A binder for this DUF1307 domain-containing protein from Bacillota had to satisfy two kinds of chemistry at once. The site combined aliphatic and aromatic side chains, which favor burial, with amides, carboxylates and exposed loop backbone, which need hydrogen-bonding partners once water is displaced. A helical minibinder of 92 residues was fitted to this surface. Structures and outcomes alike were computed, the effect of each substitution being inferred from a model rather than measured.

Target sequence: MRKQILLISLLLLLSGCSKKAEAGISKTTCRGTLMDTFIETTMDSENQRISTQSIQLHTDYRTLGYNKQQAQACVKQYQKDYANIRGLTYQASVTDKEMKQLLVLKLTDIDTAQLKKLDFIQTLEDAVFDVHTAVIVYEQQGLTCSTKPAA

Starting binder: MAEKLEAAIAKFLRKLEKLLKKLDKAKADQLEEIKEELRSIWEEAAYSISEIIEEDDDDDDDDEDVLKDKLFFFANLANLIIYQRIRLKEAQ

Here is the predicted structure of the unmutated complex.
Amino acid sequence: MRKQILLISLLLLLSGCSKKAEAGISKTTCRGTLMDTFIETTMDSENQRISTQSIQLHTDYRTLGYNKQQAQACVKQYQKDYANIRGLTYQASVTDKEMKQLLVLKLTDIDTAQLKKLDFIQTLEDAVFDVHTAVIVYEQQGLTCSTKPAA
Amino acid sequence: MAEKLEAAIAKFLRKLEKLLKKLDKAKADQLEEIKEELRSIWEEAAYSISEIIEEDDDDDDDDEDVLKDKLFFFANLANLIIYQRIRLKEAQ
């Protein structure tokens, strides 16, 4: 048996004594439909401050009157525009049924100048990204939110 | 201050909804005007919220932080969808 397999088993035994002692770390997910687009956003927080927010969009482009080639061109333009932006990753796919987009914002790494370049994000300088405020806002927009302590 | 803020946010949500309806009917040559109107709506929102903060003669940064966060979270989903619609219309 390999040495790494033994270490993993030993770590699992030690972890069996570990409590959920990672209080202050949480994951909040809000989901629902906003302006005919299905949204799932997940916010990773430490002490209620969001460090990373992912935003997943599901767009039925055919119901909106567009074809697959238009959706593919849209995704291609996003991939080009969002390449090499600090604190942002963008991934997308287009199927016959929908366009899926995933944005991941590392809010601790992104600055105000980069947020302004992203066209879709408007902010006042020095926002703190409180997850409780995010939940209030997203629920007011009709999303459903739930929070779990991390692991 | 919370009531004024919620009224301001509701006003800007209504403006964004109207803009989205205008966008649904817009042709490609109207999209730059739509983008400019969107920027104007958010500039007005940021100004209005800043005025509400300044009228509250309370030097409590927590109140200001809540207002800044509210605007950010309103913007990051709504703007993302509106710009997506603009790019779908631009894609030919």

The binder's third helix made most of the initial contacts. Its D69 hydrogen-bonded to a target loop, F72, F73, L77, L80 and I81 lay against largely nonpolar surface, and R87 and L88 met a helical region of the target. Each candidate was made from the incumbent, the best design up to that point, and compared with it.

The first candidate carried Y83L, replacing a binder tyrosine that rested against the target's D119. The modelled interaction was essentially unchanged, and the starting design remained the incumbent. Leucine touched the same aspartate, suggesting that neither the ring nor the hydroxyl was needed in this setting.

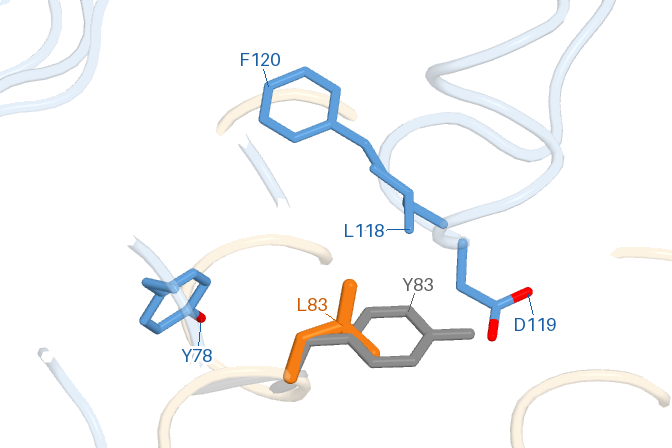
Y83L beside target Y78, D119 and F120, with the old side chain gray, the new one orange and target residues blue. Throughout, dashed lines are the polar contacts of just the one model drawn; the text goes by what most predictions agree on, which may be fewer bonds.

A75Q/L80I altered two positions on the third helix. Binder A75 had touched the target's Q122, while L80 lay against target I55, L57, L103 and F120. The predicted effect was positive, and both substitutions were carried forward. Q75 hydrogen-bonded to the backbone of target Q122 and T123 and to the T123 side chain, which a methyl group cannot do. I80 kept its predecessor's contacts apart from L103. Supplying partners to a polar loop was a plausible source of the gain, although the two changes were never separated.

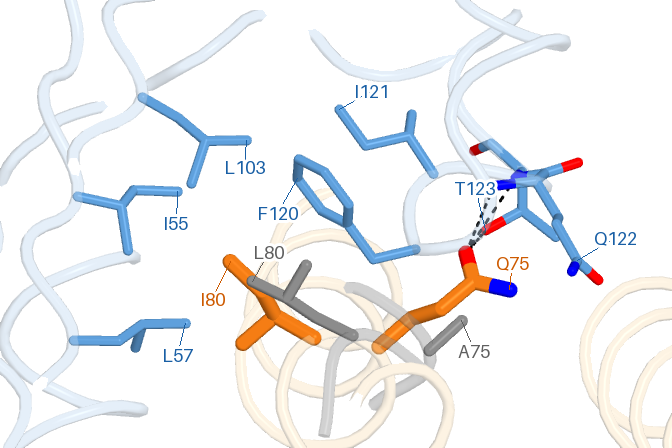
A75Q and L80I with target I55, L57, L103, F120, Q122 and T123.

In R87K/K89R, two basic residues traded identities. The incumbent's R87 lay on target Y78 and formed salt bridges with D81 and D119, whereas its K89 only grazed target Y66. The candidate came out level in the prediction and was set aside. In a shifted pose, K87 kept the bridge to D81 and touched target C74 and Q77, while R89 settled against Y66. New contacts may have offset those that were lost.

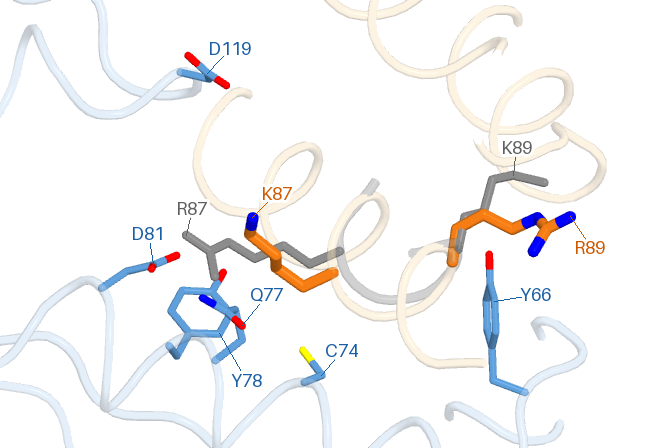
R87K and K89R with target Y66, C74, Q77, Y78, D81 and D119.

A10S added a hydroxyl in the binder's first helix, where alanine had no persistent contact with the target. The modelled interface improved, and this became the incumbent. Serine made no steady contact either, but binder E6 and I9 now met target Q140, and binder L20 regained a contact with target M35. A small repositioning of the first helix might have been responsible, since no direct interaction explained the result.

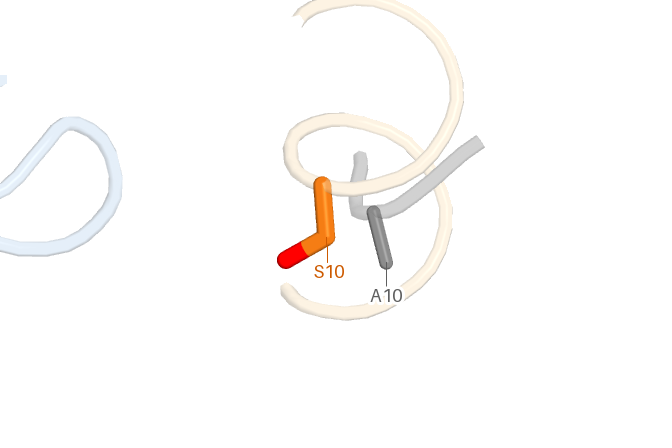
A10S, with the old binder laid onto the new pose and no target residue near enough to be drawn.

L88Y put an aromatic ring near the end of the third helix, where leucine sat among target Y66, A71, C74 and M99. This candidate came out far behind in the prediction and was discarded. Tyrosine reached target Y61, L64 and Q70 but lost C74, the pose shifted, and the binder's first helix gave up its contacts with target Q140 and M35. The ring was probably too bulky for the recess, so that accommodating it disturbed the fit elsewhere.

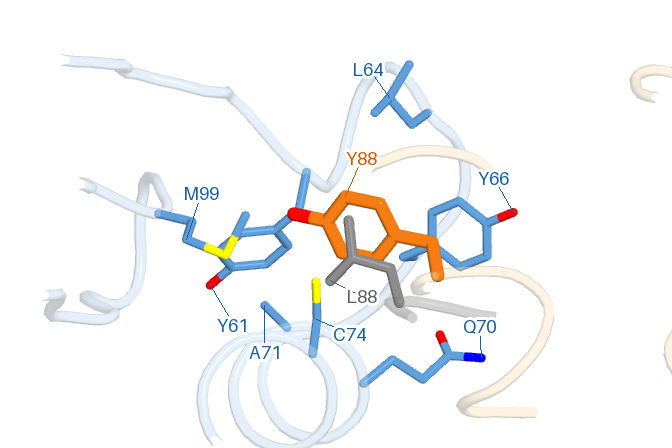
L88Y among target Y61, L64, Y66, Q70, A71, C74 and M99.

The candidate E6Q/L88I combined a change at that same leucine with neutralization of the binder glutamate that touched target Q140. It was expected to be a weaker binder, and the incumbent stood. Q6 had no lasting contact, and I88 retained target Y66, C74 and M99 but not A71. The pose moved again, with binder I9 leaving Q140 and L20 leaving M35. Loosening of the first helix may have mattered, but this pair could not assign the loss to either substitution.

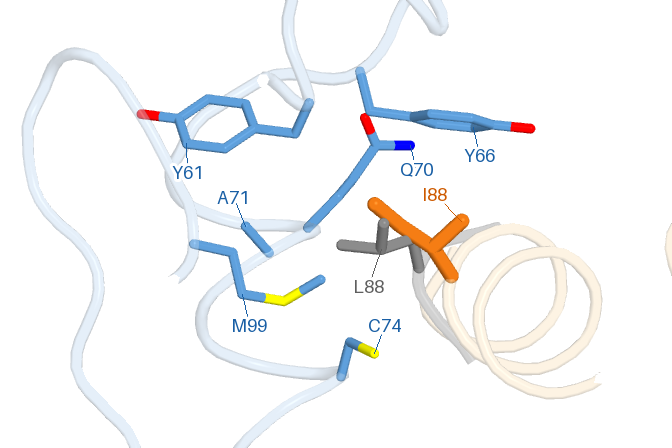
L88I with target Y66, A71, C74 and M99.

V66L/K70I lay toward the beginning of the third helix. Binder V66 had no regular partner, and binder K70 rested on target V137. The modelled interaction got stronger, and both substitutions were retained. L66 just brushed target T133, and I70 took over the contact with V137. Elsewhere, binder E17 reached target M35 and Y83 hydrogen-bonded to target Q122. Isoleucine offers a valine a nonpolar neighbor without bringing a charge along, which may have helped, though the credit belonged to the pair.

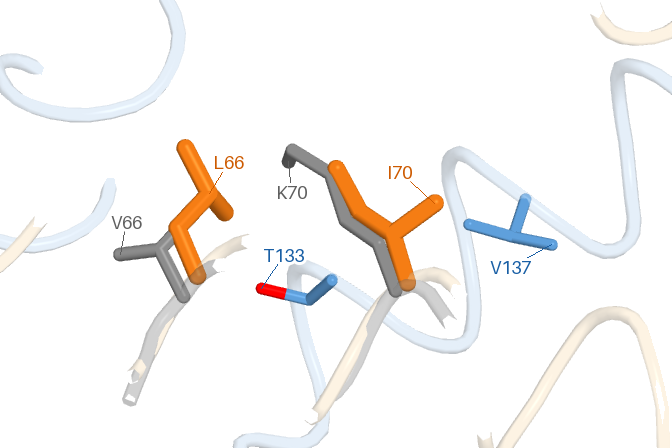
V66L and K70I beside target T133 and V137.

Next came D65N/F73A. Binder D65 touched target V128, and the ring of F73 spread across target I50, F129, T133, A134, V137 and Y138. The prediction registered no clear difference, so the incumbent was kept. A73 retained only A134, V137 and Y138, while N65 stayed on V128 and added a hydrogen bond to the backbone of target D126. Either that bond compensated for the missing ring, or the phenylalanine contributed less than its extensive packing implied.

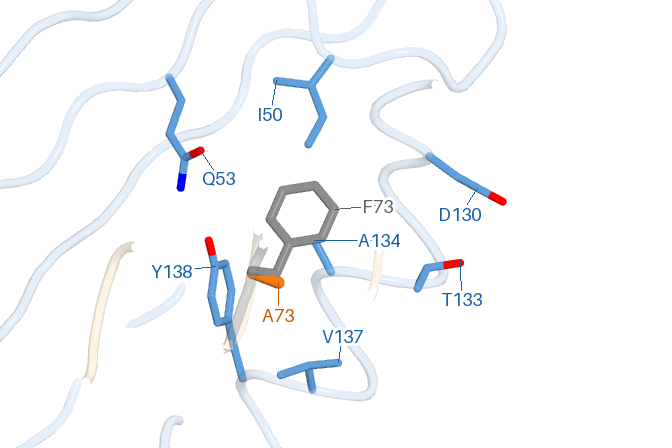
F73A with target I50, T133, A134, V137 and Y138.

E6L returned to the binder glutamate beside target Q140, this time with a hydrocarbon side chain. The predicted effect was neutral, and it was not adopted. Leucine packed against Q140 and hydrogen-bonded to it through the binder's backbone, and binder S10 also bonded to that glutamine. A negative charge therefore seemed unnecessary at position 6, at least when the contact survived.

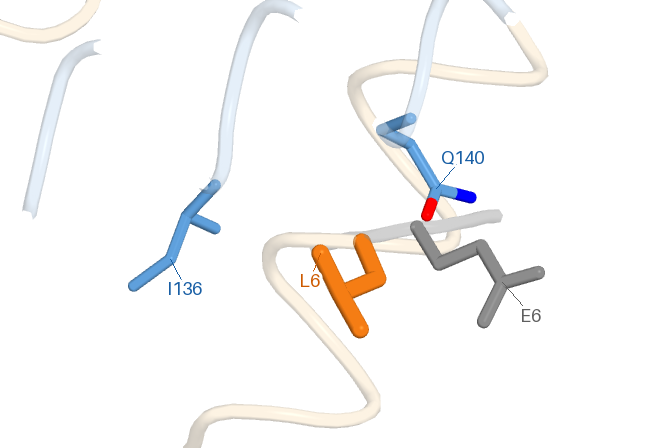
E6L next to target I136 and Q140.

A28K/D69N paired a second-helix alanine that had no steady target contact with the binder aspartate that bonded to the backbone of target V128, F129 and D130. The modelled interface neither improved nor deteriorated, leaving the incumbent in place. K28 also found no partner. N69 lost the bond to F129 but kept those to V128 and D130, so a neutral amide appeared able to do much of the carboxylate's work.

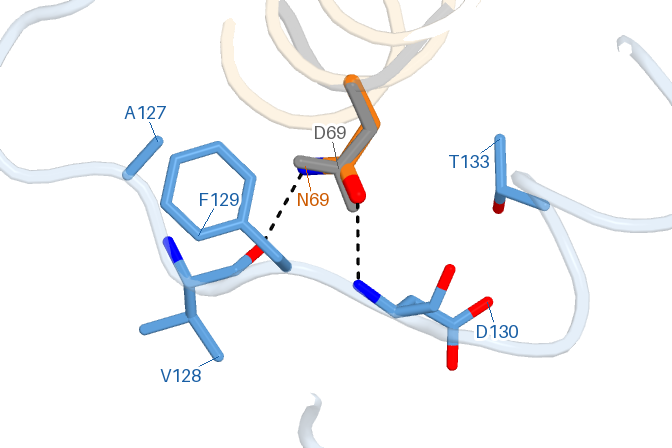
D69N with target V128, F129, D130 and T133.

N79W/Y83V changed neighboring turns of the third helix. Binder N79 packed against target F120 and hydrogen-bonded to its backbone, while Y83 touched target D119 and bonded to Q122. The modelled interaction got weaker, and the candidate was dropped. W79 made only glancing contact with D119 and F120, as did V83 with target Y78 and D119, and both hydrogen bonds disappeared. Because leucine had earlier been tolerated at 83, suspicion fell more on replacing the small amide with a bulky indole, but valine could also have been too short.

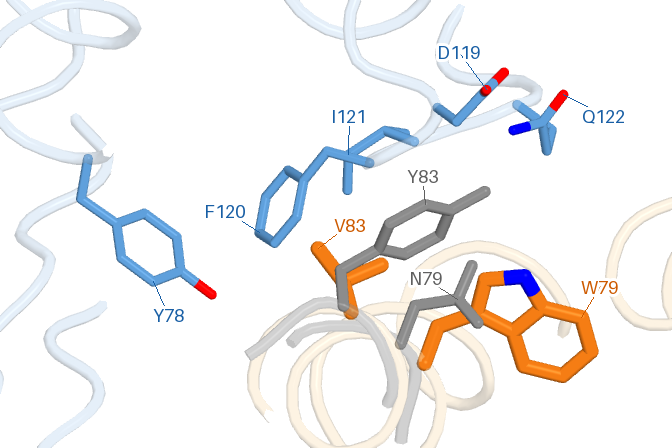
N79W and Y83V near target Y78, D119, F120 and Q122.

D56F/D65S removed two binder carboxylates, one without a steady partner and the other, D65, against target V128. The candidate finished even with the incumbent in the prediction and went no further. F56 merely skimmed target L6 and L7, and S65 preserved the V128 contact. Together with the asparagine variant, this suggested that position 65 accepted small polar residues regardless of charge.

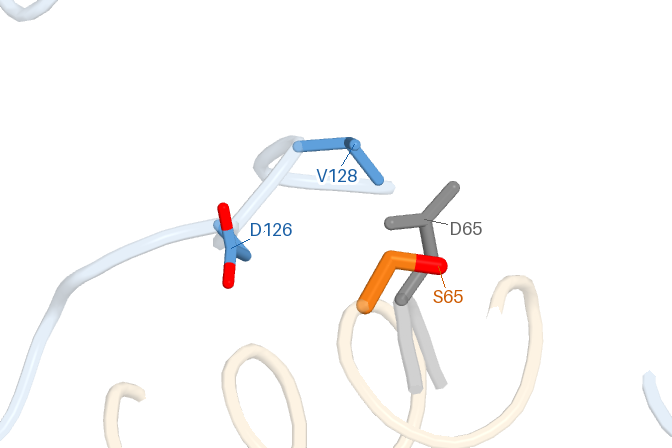
D65S beside target D126 and V128.

E6L/L88I revisited the binder glutamate on target Q140 and the binder leucine among target Y66, A71, C74 and M99. Predicted binding was about the same, and neither change was kept. L6 again held Q140, while I88 again lacked A71. Since E6L alone had been neutral, isoleucine appeared acceptable at 88. That pointed toward glutamine at 6 as the earlier liability, although the incumbent had changed in the meantime.

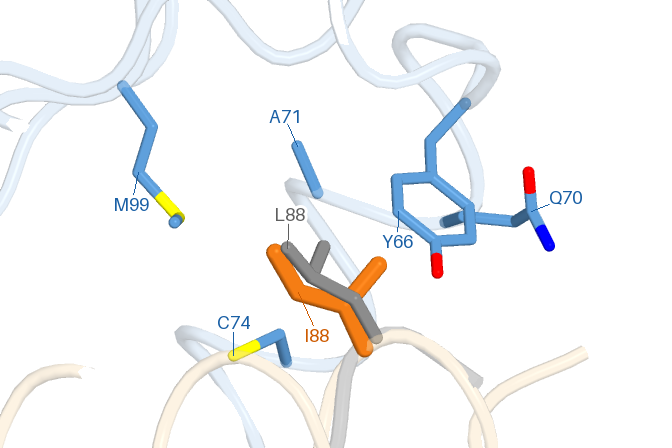
L88I with target Y66, Q70, A71, C74 and M99.

With R87Q/A91I, the substitutions fell on the binder arginine that bridged to target D81 and D119 and on a loop alanine touching target Q70. No appreciable effect was predicted, and the incumbent stayed. Q87 lost the salt bridges but lay against target C74, Q77 and Y78, and I91 extended from Q70 to target A73 and C74. The added packing may have balanced the lost charge pairing, or the bridges may have been worth little in competition with water.

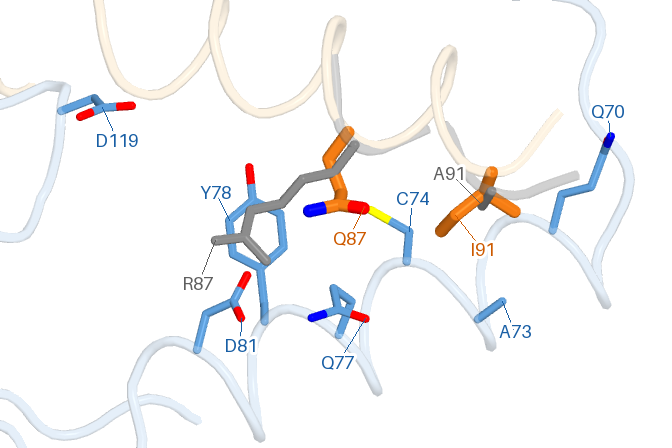
R87Q and A91I with target Q70, A73, C74, Q77, Y78, D81 and D119.

L16F/L38I concerned two binder leucines at the margin, one scarcely reaching target M35 and the other scarcely reaching target Q122. The modelled interaction held steady, and the pair was not taken up. F16 remained on the fringe of M35, and I38 had no consistent contact. Both positions were probably too peripheral for these changes of shape to matter.

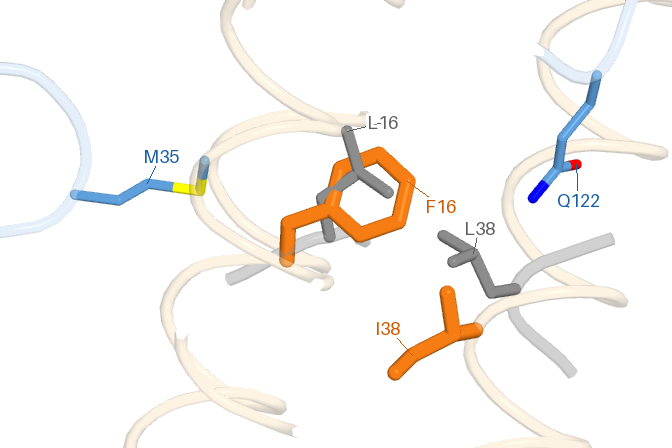
L16F and L38I with target M35 and Q122.

K68P placed proline early in the third helix, where the binder's lysine had lain against target E125 and A127. In the prediction it tied with the incumbent, which was retained. P68 touched both residues and target D126 as well. Proline is often accommodated near the start of a helix, where its missing amide hydrogen costs little, and the lysine's charge apparently added little despite the acidic neighbors.

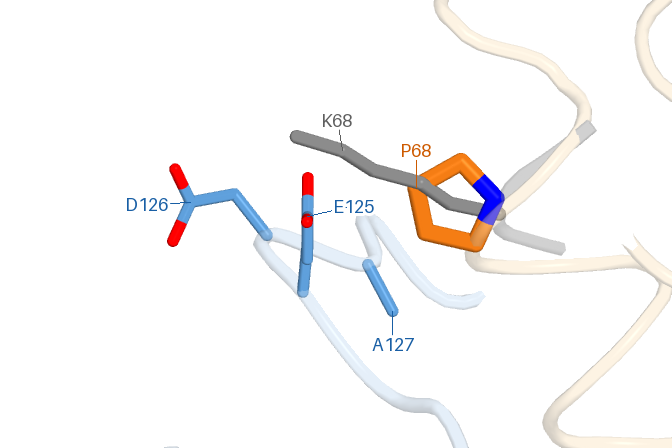
K68P against target E125, D126 and A127.

The best design overall was thus the one established by V66L/K70I, carrying A10S/V66L/K70I/A75Q/L80I relative to the start. It was expected to be a much stronger binder than the starting design, and its interface was predicted with confidence.

Final binder: MAEKLEAAISKFLRKLEKLLKKLDKAKADQLEEIKEELRSIWEEAAYSISEIIEEDDDDDDDDEDLLKDILFFFQNLANIIIYQRIRLKEAQ

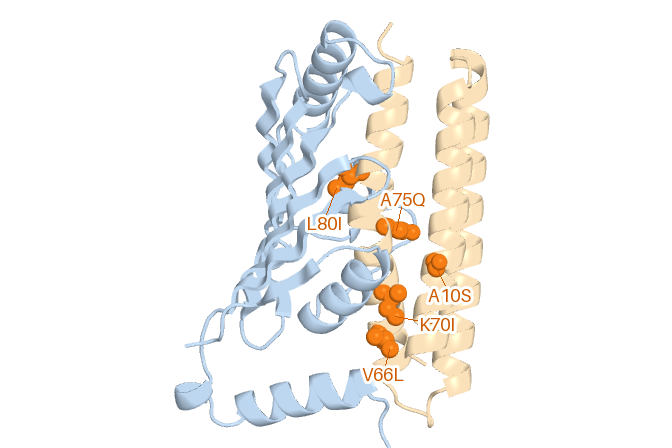
The final complex, with the target pale blue, the binder pale orange and side chains that differ from the start as orange spheres.

For this target, the predictions favored a third helix with a nonpolar center and hydrogen-bonding edges. Binder F72 covered target I121, L124 and F129, and binder L77, I80 and I81 covered the strand surface around target I39, I55 and L57, although most of this core was never varied. Isoleucine at binder position 70 suited target V137. The polar loop was matched by aspartate or asparagine at binder position 69, glutamine at 75 and asparagine at 79, while the untested N76 and Q84 bonded to target Q53 and Y138, and to T59, respectively.

The models also favored leucine or isoleucine at binder position 88, and a first helix with serine at 10 and with glutamate or leucine at 6 against target Q140. Binder positions 65, 68, 73 and 87 tolerated changes, mostly in combinations that could have hidden compensation. The clearest thing to avoid was tyrosine at 88, followed by the combinations N79W/Y83V and E6Q/L88I, in which the modelled binder lost hydrogen bonds to the loop or slipped from its pose.